The binder covers a largely helical surface of a PCRF domain-containing protein, where aromatic and aliphatic side chains lie among acidic residues and lysines. It is a nanobody (VHH) of 125 residues, numbered sequentially along the chain, like the target, and not by an antibody scheme. All structures and effects on binding come from a prediction model, so they are plausible estimates and not measurements.

Target sequence: MVVTVDDIKAFEKLKLISQIAPVKERISSFERKHGCRLKAFEERLKQLPEDFERWDDFIEWKAYADSLKDLESRLKKIEDATDFRIAPG

Starting binder sequence: EVQLVESGGGLVQPGGSLRLSCAASGVTGDFLASGWFRQAPGKGREFVATHRILGGSGRTNYADSVKGRFTISRDNAGNSVYLQMNSLRAEDTAVYYCLFLPYDPDDPDTLVLYWGQGTQVTVSS

Predicted structure:
């Protein structure tokens, strides 16, 4: 019994895709709510008097953006991998 | 250099309670905000709670799924943040990560979140 590199890649990709989807949806909801992308929102927030609700949203949104960046980096690493060991069993 | 260490995780029965702590070190001032995210097995990280630190009022914000059961708070020095989790359910099983957003009045344009390494919470009979 042989587990191939393609088998490992497919399994790990499916796991990451399932994690990415809800994170992307949260980010999209913030984009719809505020009518802009995170970078533009951040710049606007720096120019305005303190707005507690918008700062609450910024913190949550930034955290999701960080998480998405990590997940996409991990997906790219899996897609670029060419030398996984073939495991017995 | 800001470092965050979570503690207080563990195994608990449904309906039980846990209190998570997150200690920040290397802090030379206060933070704009702190918060908690969690990651259940096979899922992405999801929002749990945030607490506005700077701004005086101590505003809190919660995910709908934890509202009324979880309470975020901090100590008076502002270097530790807590998550009191009551009426725990199996779906609360996750790694819980704390996060802090620093404020540097000498470099206010730098808005970088710091994350802890996580603490495991398992809700199981």

In the starting complex, the binder's CDR2 residues Arg52 and Arg59 form salt bridges with target Glu50 and Asp56, respectively. CDR3 runs from target Glu42 and Lys46 to Lys62 and Ala63, while Ala33 of CDR1 rests on target Ile59. The framework aromatics Phe37, Phe47 and Trp115 together cover target Glu60, Ala63, Tyr64 and Asp66. Each step mutates the reference, meaning the best design so far, and is compared with it.

## Step 1: positions 59, 99 and 113

Here Arg59→Gln in CDR2 is examined with Leu99→His and Leu113→His in CDR3. Predicted binding is greatly diminished, and the variant cannot be placed reliably on the target. Glutamine lacks the charge that pairs with target Asp56, and the histidines bring polarity where leucines lie near target Ala63. Either change could contribute, and the starting design remains the reference.

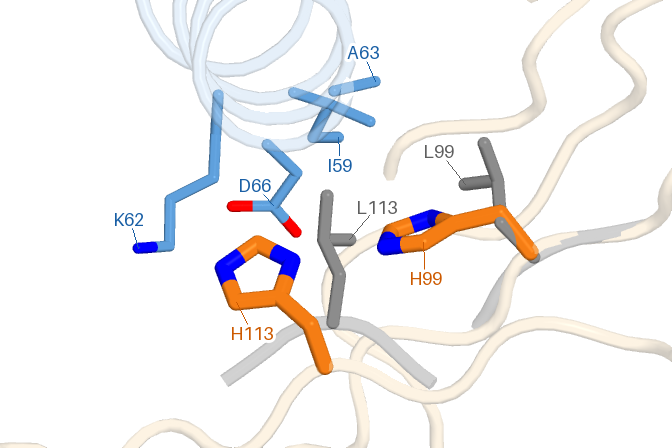
Leu113→His and Leu99→His are overlaid on the reference pose near target Ile59, Lys62, Ala63 and Asp66, with old side chains gray, new ones orange and target residues blue. These views use one predicted model apiece and draw its polar contacts as dashes; the description keeps to bonds found in a majority of the models.

## Step 2: positions 59, 109 and 113

Next to the reference, the variant with Arg59→Lys, Asp109→Ile and Leu113→Tyr is predicted to bind far worse. No dependable complex emerges, and it is dropped. Lysine keeps the positive charge, so charge at binder position 59 is not enough. Tyrosine may fit poorly where leucine meets target Lys62 and Ala63, and the CDR3 contact from Asp109 to target Lys46 may also suffer.

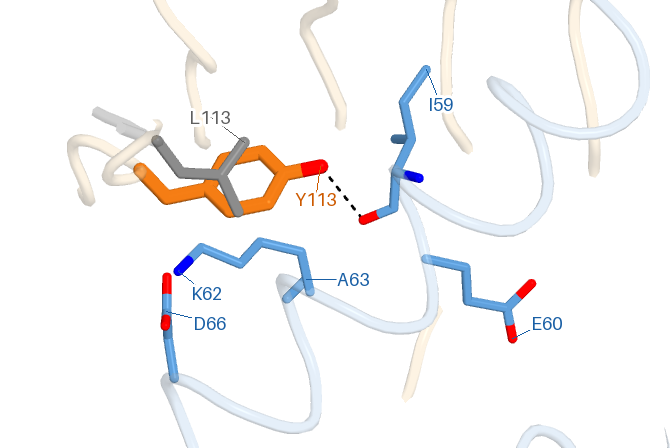
Leu113→Tyr is shown with target Ile59, Glu60, Lys62, Ala63 and Asp66.

## Step 3: positions 59 and 101

Within the binder, Arg59→Glu with Leu101→Val sharply decreases computed affinity, and the pair is discarded. The binding mode is unresolved, but glutamate would face target Asp56 with a like charge, plausibly turning attraction into repulsion. Valine also shortens a CDR3 side chain that only grazes target Trp55, Phe58 and Ile59.

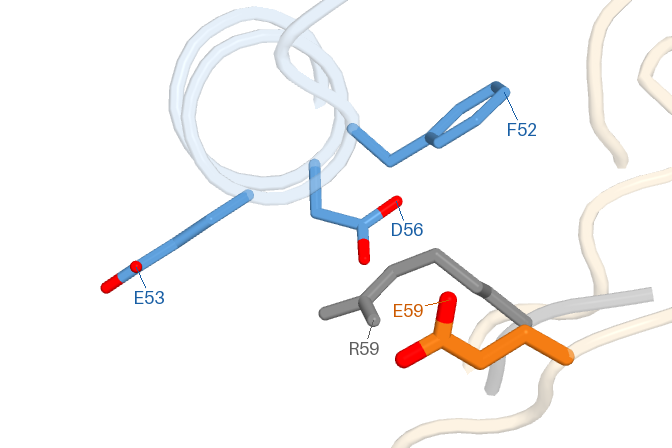
Arg59→Glu is shown with target Phe52, Glu53 and Asp56.

## Step 4: positions 57, 108 and 113

Ser57→Arg in CDR2, with Pro108→Gly and Leu113→Asn in CDR3, is expected to leave binding about as tight as before, so the reference stands. Asparagine gives up the leucine's packing on target Lys62 and Ala63, and the binder shifts. Its Leu111 leaves target Glu42 and Phe58, while its Leu32 reaches target Phe58 and its Thr50 and Leu101 meet target Ile59. Gains and losses appear to balance.

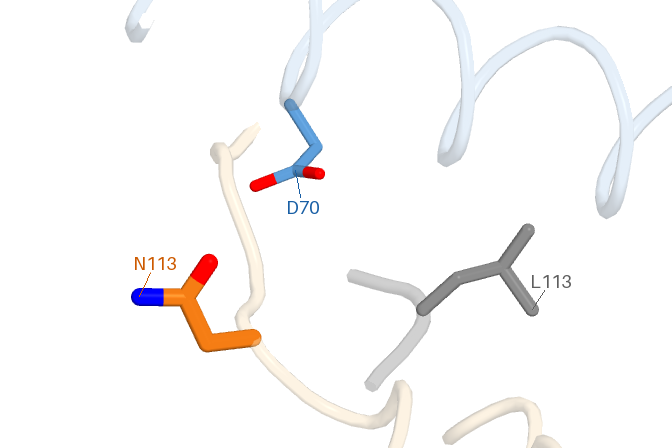
Leu113→Asn is shown near target Asp70, with the earlier binder overlaid on the new pose.

## Step 5: positions 55 and 57

Binding is assessed for the CDR2 variant with Gly55→Pro and Ser57→Arg; it is predicted to bind more strongly and becomes the reference. Glycine only brushes target Glu50 and Phe52, whereas the proline ring lies against target Phe52 and Trp55. Binder Arg57 makes no lasting contact. Added nonpolar surface and a stiffer loop are plausible causes, although neither mutation is tested alone.

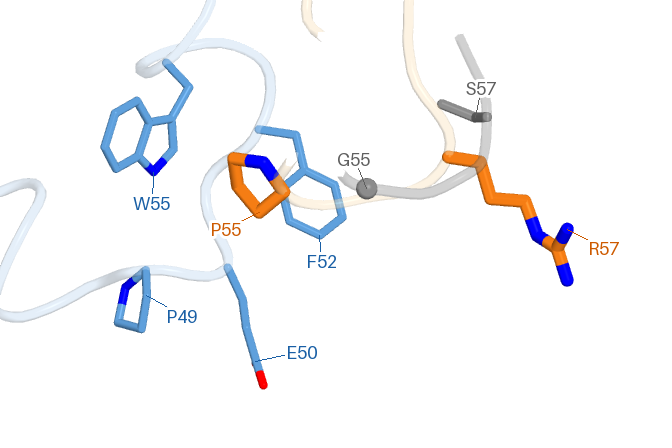
Gly55→Pro and Ser57→Arg are shown with target Pro49, Glu50, Phe52 and Trp55.

## Step 6: positions 59 and 109

Here Arg59→Phe and Asp109→Pro are examined. Modelled binding is diminished, and neither is kept. Phenylalanine loses the salt bridge to target Asp56 and finds no stable partner, while proline loses the backbone hydrogen bond to target Lys46. New packing of binder Leu101 on target Phe58 seems insufficient compensation.

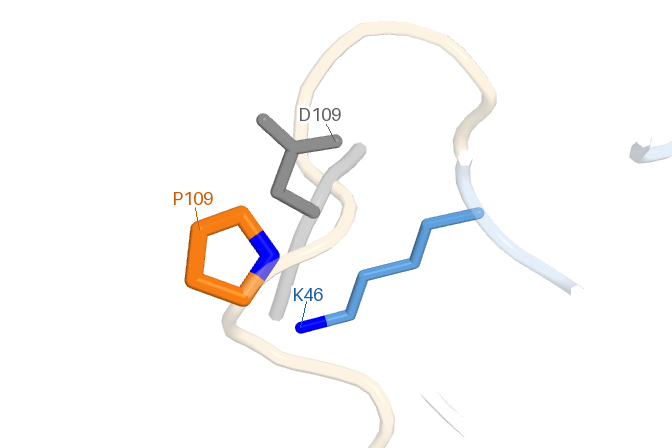
Asp109→Pro is shown beside target Lys46.

## Step 7: positions 52, 55 and 111

Compared with the reference, the variant with Arg52→His, Pro55→Val and Leu111→His is predicted to bind much worse. It has no convincing pose and is set aside. All three original side chains touch target Trp55, and in the reference binder Arg52 also pairs with target Asp56. Disturbing this aromatic patch from both CDR2 and CDR3 may explain the loss.

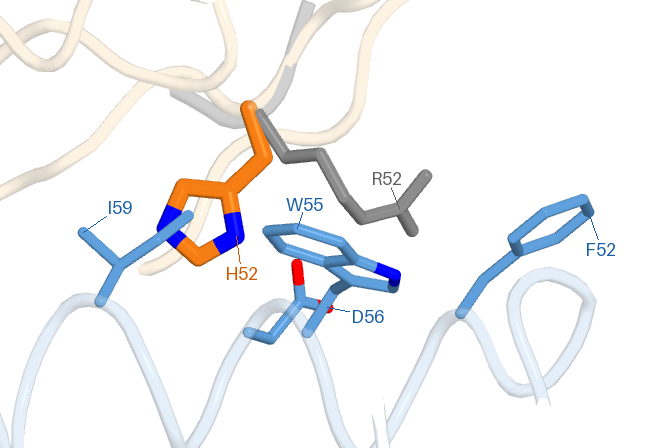
Arg52→His is overlaid on the reference pose near target Phe52, Trp55, Asp56 and Ile59.

## Step 8: positions 55 and 109

Within the binder, Pro55→Leu with Asp109→Ile decreases predicted affinity, leaving the reference unchanged. Leucine still covers target Phe52 and Trp55, and isoleucine keeps the backbone hydrogen bond to target Lys46 while adding packing there. The contacts do not explain the decline; loss of proline's rigidity is one possibility.

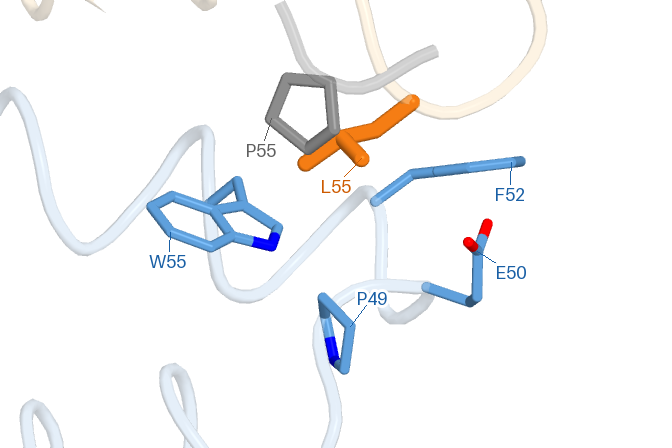
Pro55→Leu is shown with target Pro49, Glu50, Phe52 and Trp55.

## Step 9: positions 58, 102 and 110

Gly58→Ala in CDR2, with Pro102→Gly and Thr110→Ser in CDR3, is expected to tighten binding, and all three are carried forward. Only the serine reaches the target, lightly touching its Lys39, Glu42 and Lys46, so the benefit may arise through loop shape. Elsewhere, binder Leu54 meets target Phe52, binder Phe37 meets target Glu60, and binder Arg52 hydrogen-bonds to the backbone of target Pro49. Some framework packing on target Tyr64 and Ser67 is lost.

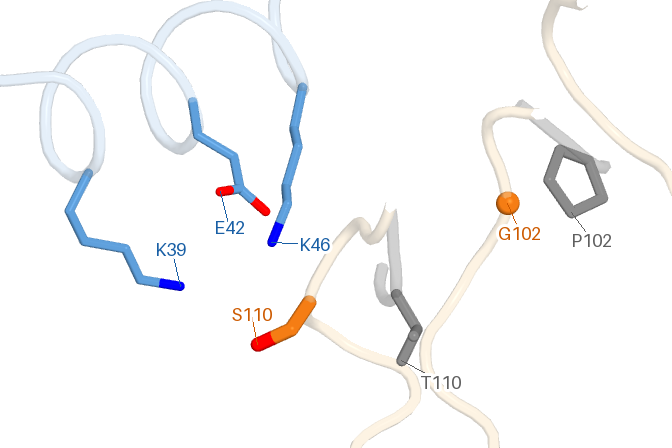
Thr110→Ser and Pro102→Gly are shown with target Lys39, Glu42 and Lys46.

## Step 10: positions 32, 101 and 113

Binding is assessed for Leu32→Val in CDR1 with Leu101→His and Leu113→Pro; the variant is modelled as binding more strongly and becomes the reference. Valine withdraws from target Trp55, histidine keeps target Ile59 but not Phe58, and proline rests on target Asp66 instead of Lys62 and Ala63. Hydrogen bonds to target Pro49 and Lys46 disappear. However, binder Phe47 regains target Tyr64 and binder Arg52 forms a salt bridge with target Asp56, which may outweigh these losses.

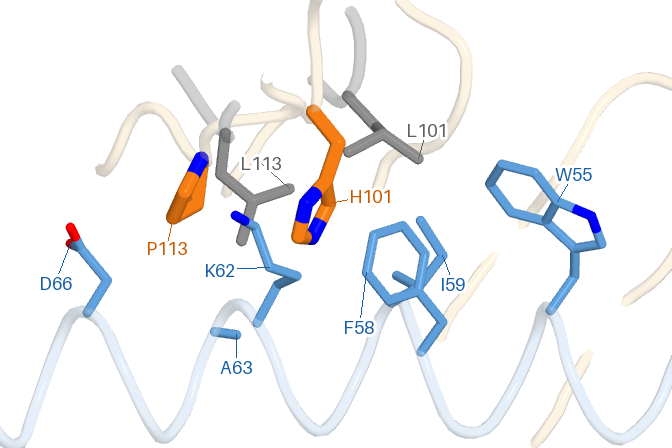
Leu113→Pro and Leu101→His are shown with target Trp55, Phe58, Ile59, Lys62, Ala63 and Asp66.

## Step 11: positions 103, 111 and 113

Here Tyr103→Met, Leu111→Ile and Pro113→Ile, all in CDR3, are examined. Predicted binding is essentially unaffected, and the reference is retained. Binder Ile111 stays on target Phe58 but lacks the backbone hydrogen bond to target Lys62. Binder Ile113 spreads across target Lys62, Ala63 and Asp66, perhaps offsetting that loss. Methionine makes no consistent contact.

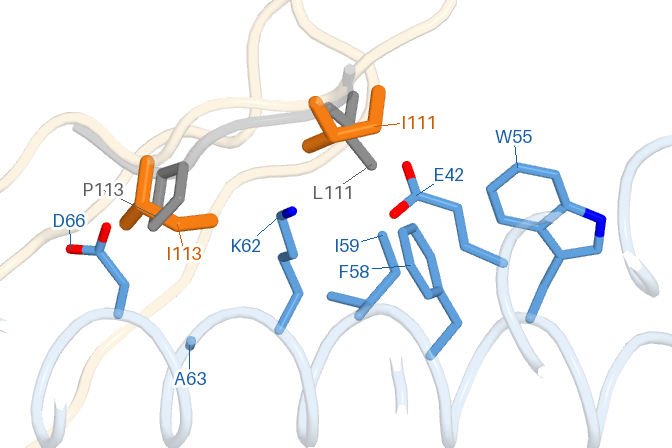
Leu111→Ile and Pro113→Ile are shown with target residues including Phe58, Lys62, Ala63 and Asp66.

## Step 12: positions 32, 59 and 99

Next to the reference, the variant with Val32→Thr, Arg59→Lys and Leu99→Tyr is computed to bind far worse and is dropped. Lysine preserves the salt bridge to target Asp56, although both it and binder Asn61 cease to pack on that residue. Tyrosine gains contact with target Ile59, and threonine stays clear of the target. These modest differences do not account for so large a decline.

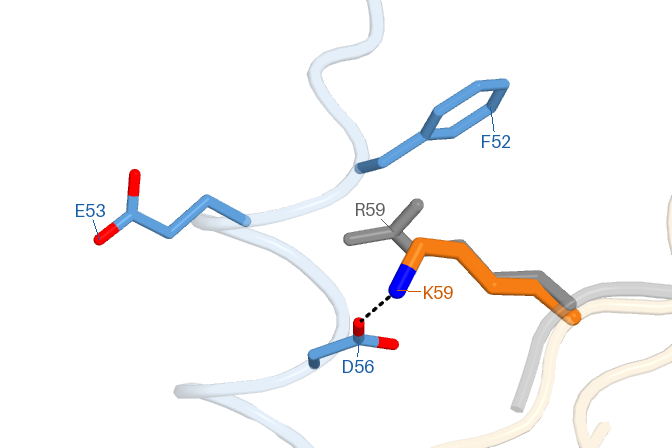
Arg59→Lys is shown with target Phe52, Glu53 and Asp56.

## Step 13: positions 32, 102 and 113

Within the binder, Val32→Leu, Gly102→Pro and Pro113→Asn greatly decrease predicted affinity. No reliable pose is found, and none is kept. Of the replaced residues, only the proline steadily touches the target, at its Asp66. Removing one proline from CDR3 while restoring another may distort the loop.

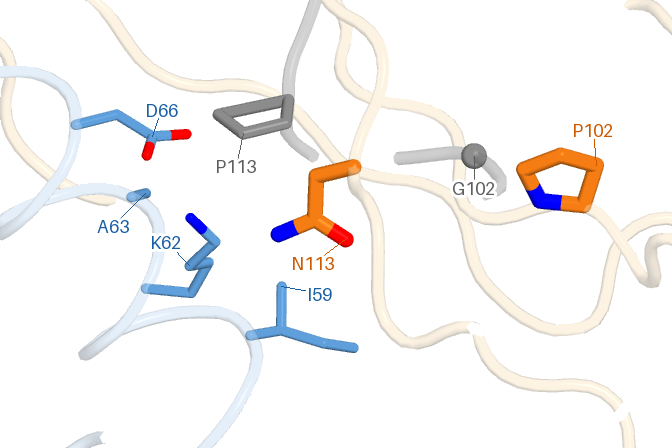
Pro113→Asn and Gly102→Pro are shown with target Ile59, Lys62, Ala63 and Asp66.

## Step 14: positions 33, 54 and 57

Ala33→Leu in CDR1, with Leu54→Pro and Arg57→Lys in CDR2, is expected to leave binding much weaker. The variant's placement is uncertain, and the reference stands. There, binder Ala33 sits against target Ile59, where leucine may be too bulky. Binder Leu54 and Arg57 both lean on target Phe52, an arrangement that a new proline could upset.

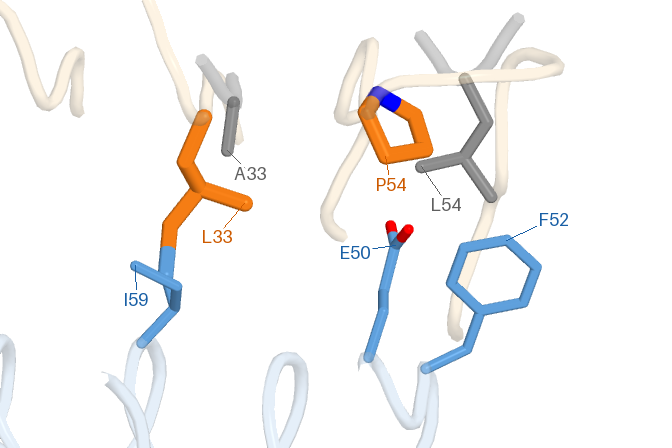
Leu54→Pro and Ala33→Leu are shown with target Glu50, Phe52 and Ile59.

## Step 15: positions 55, 101 and 113

Binding is assessed for Pro55→Gly, His101→Leu and Pro113→Asn; the variant is predicted to bind less strongly and is discarded. Leucine contacts target Phe58 and Lys62 instead of Ile59, and asparagine trades packing on target Asp66 for a hydrogen bond. Binder Arg57 and Arg59 lose packing on target Phe52 and Asp56, respectively. Binder Pro55 has no stable contact in this reference, so any cost of replacing it probably reflects a looser CDR2.

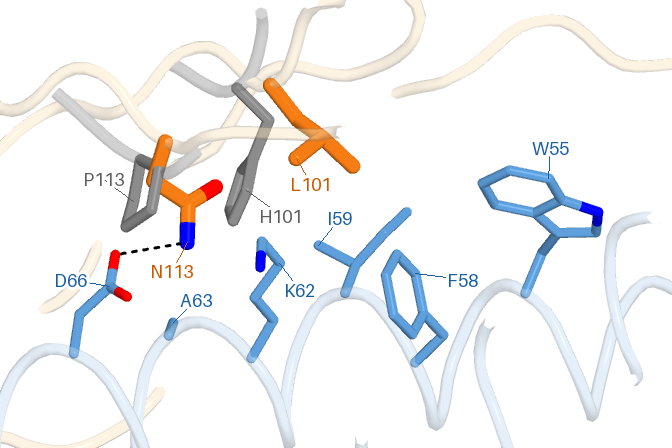
His101→Leu and Pro113→Asn are shown with target residues including Phe58, Ile59, Lys62 and Asp66.

## Step 16: positions 50, 59 and 101

Here Thr50→Ser and Arg59→His in CDR2 are examined with His101→Trp in CDR3. Predicted binding is enhanced, and all three are adopted. Tryptophan spans target Ile59 and Ala63 and hydrogen-bonds to the backbone of the former. Binder His59 stays on target Phe52 and replaces the salt bridge to target Asp56 with a hydrogen bond, while serine only skims the surface. Binder Val32 gains target Trp55, but binder Ala33 leaves target Ile59 and binder Arg52 loses its pairing with target Asp56. The broad indole ring is a plausible contributor, though its effect is not isolated.

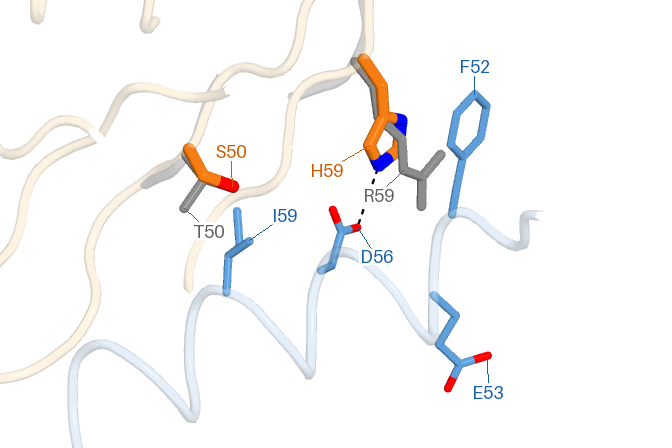
Arg59→His and Thr50→Ser are shown with target Phe52, Glu53, Asp56 and Ile59.

## The resulting design

The step 16 variant is the best overall, with a confidently modelled interface and far better predicted binding than the start. It carries Leu32→Val, Thr50→Ser, Gly55→Pro, Ser57→Arg, Gly58→Ala, Arg59→His, Leu101→Trp, Pro102→Gly, Thr110→Ser and Leu113→Pro.

Final binder sequence: EVQLVESGGGLVQPGGSLRLSCAASGVTGDFVASGWFRQAPGKGREFVASHRILPGRAHTNYADSVKGRFTISRDNAGNSVYLQMNSLRAEDTAVYYCLFWGYDPDDPDSLVPYWGQGTQVTVSS

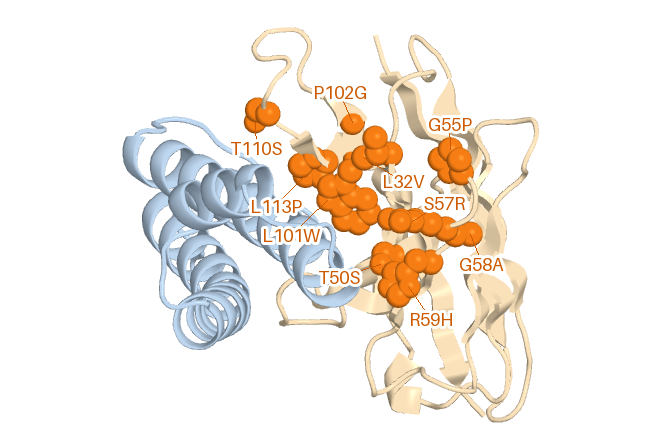
The final complex is shown with the target pale blue, the binder pale orange and side chains that differ from the start as orange spheres.

The predictions favor nonpolar coverage of target Trp55, Phe58, Ile59, Ala63 and Tyr64. The binder supplies it through framework Phe37, Phe47 and Trp115, aliphatic residues at 32 and 111, tryptophan at 101, and proline or perhaps isoleucine at 113. In CDR2, they favor arginines at 52 and 57 opposite target Glu50, and histidine or arginine at 59, able to lie on target Phe52 while bonding to target Asp56. Binder Pro55 and Gly102 may help by shaping their loops.

Because mutations always come in groups, the warnings are tentative. The predictions disfavor variants with glutamate, glutamine, phenylalanine or lysine at binder position 59, aromatic rings at 99 or 113, added bulk at 33, proline at 54, or replacements for Asp109.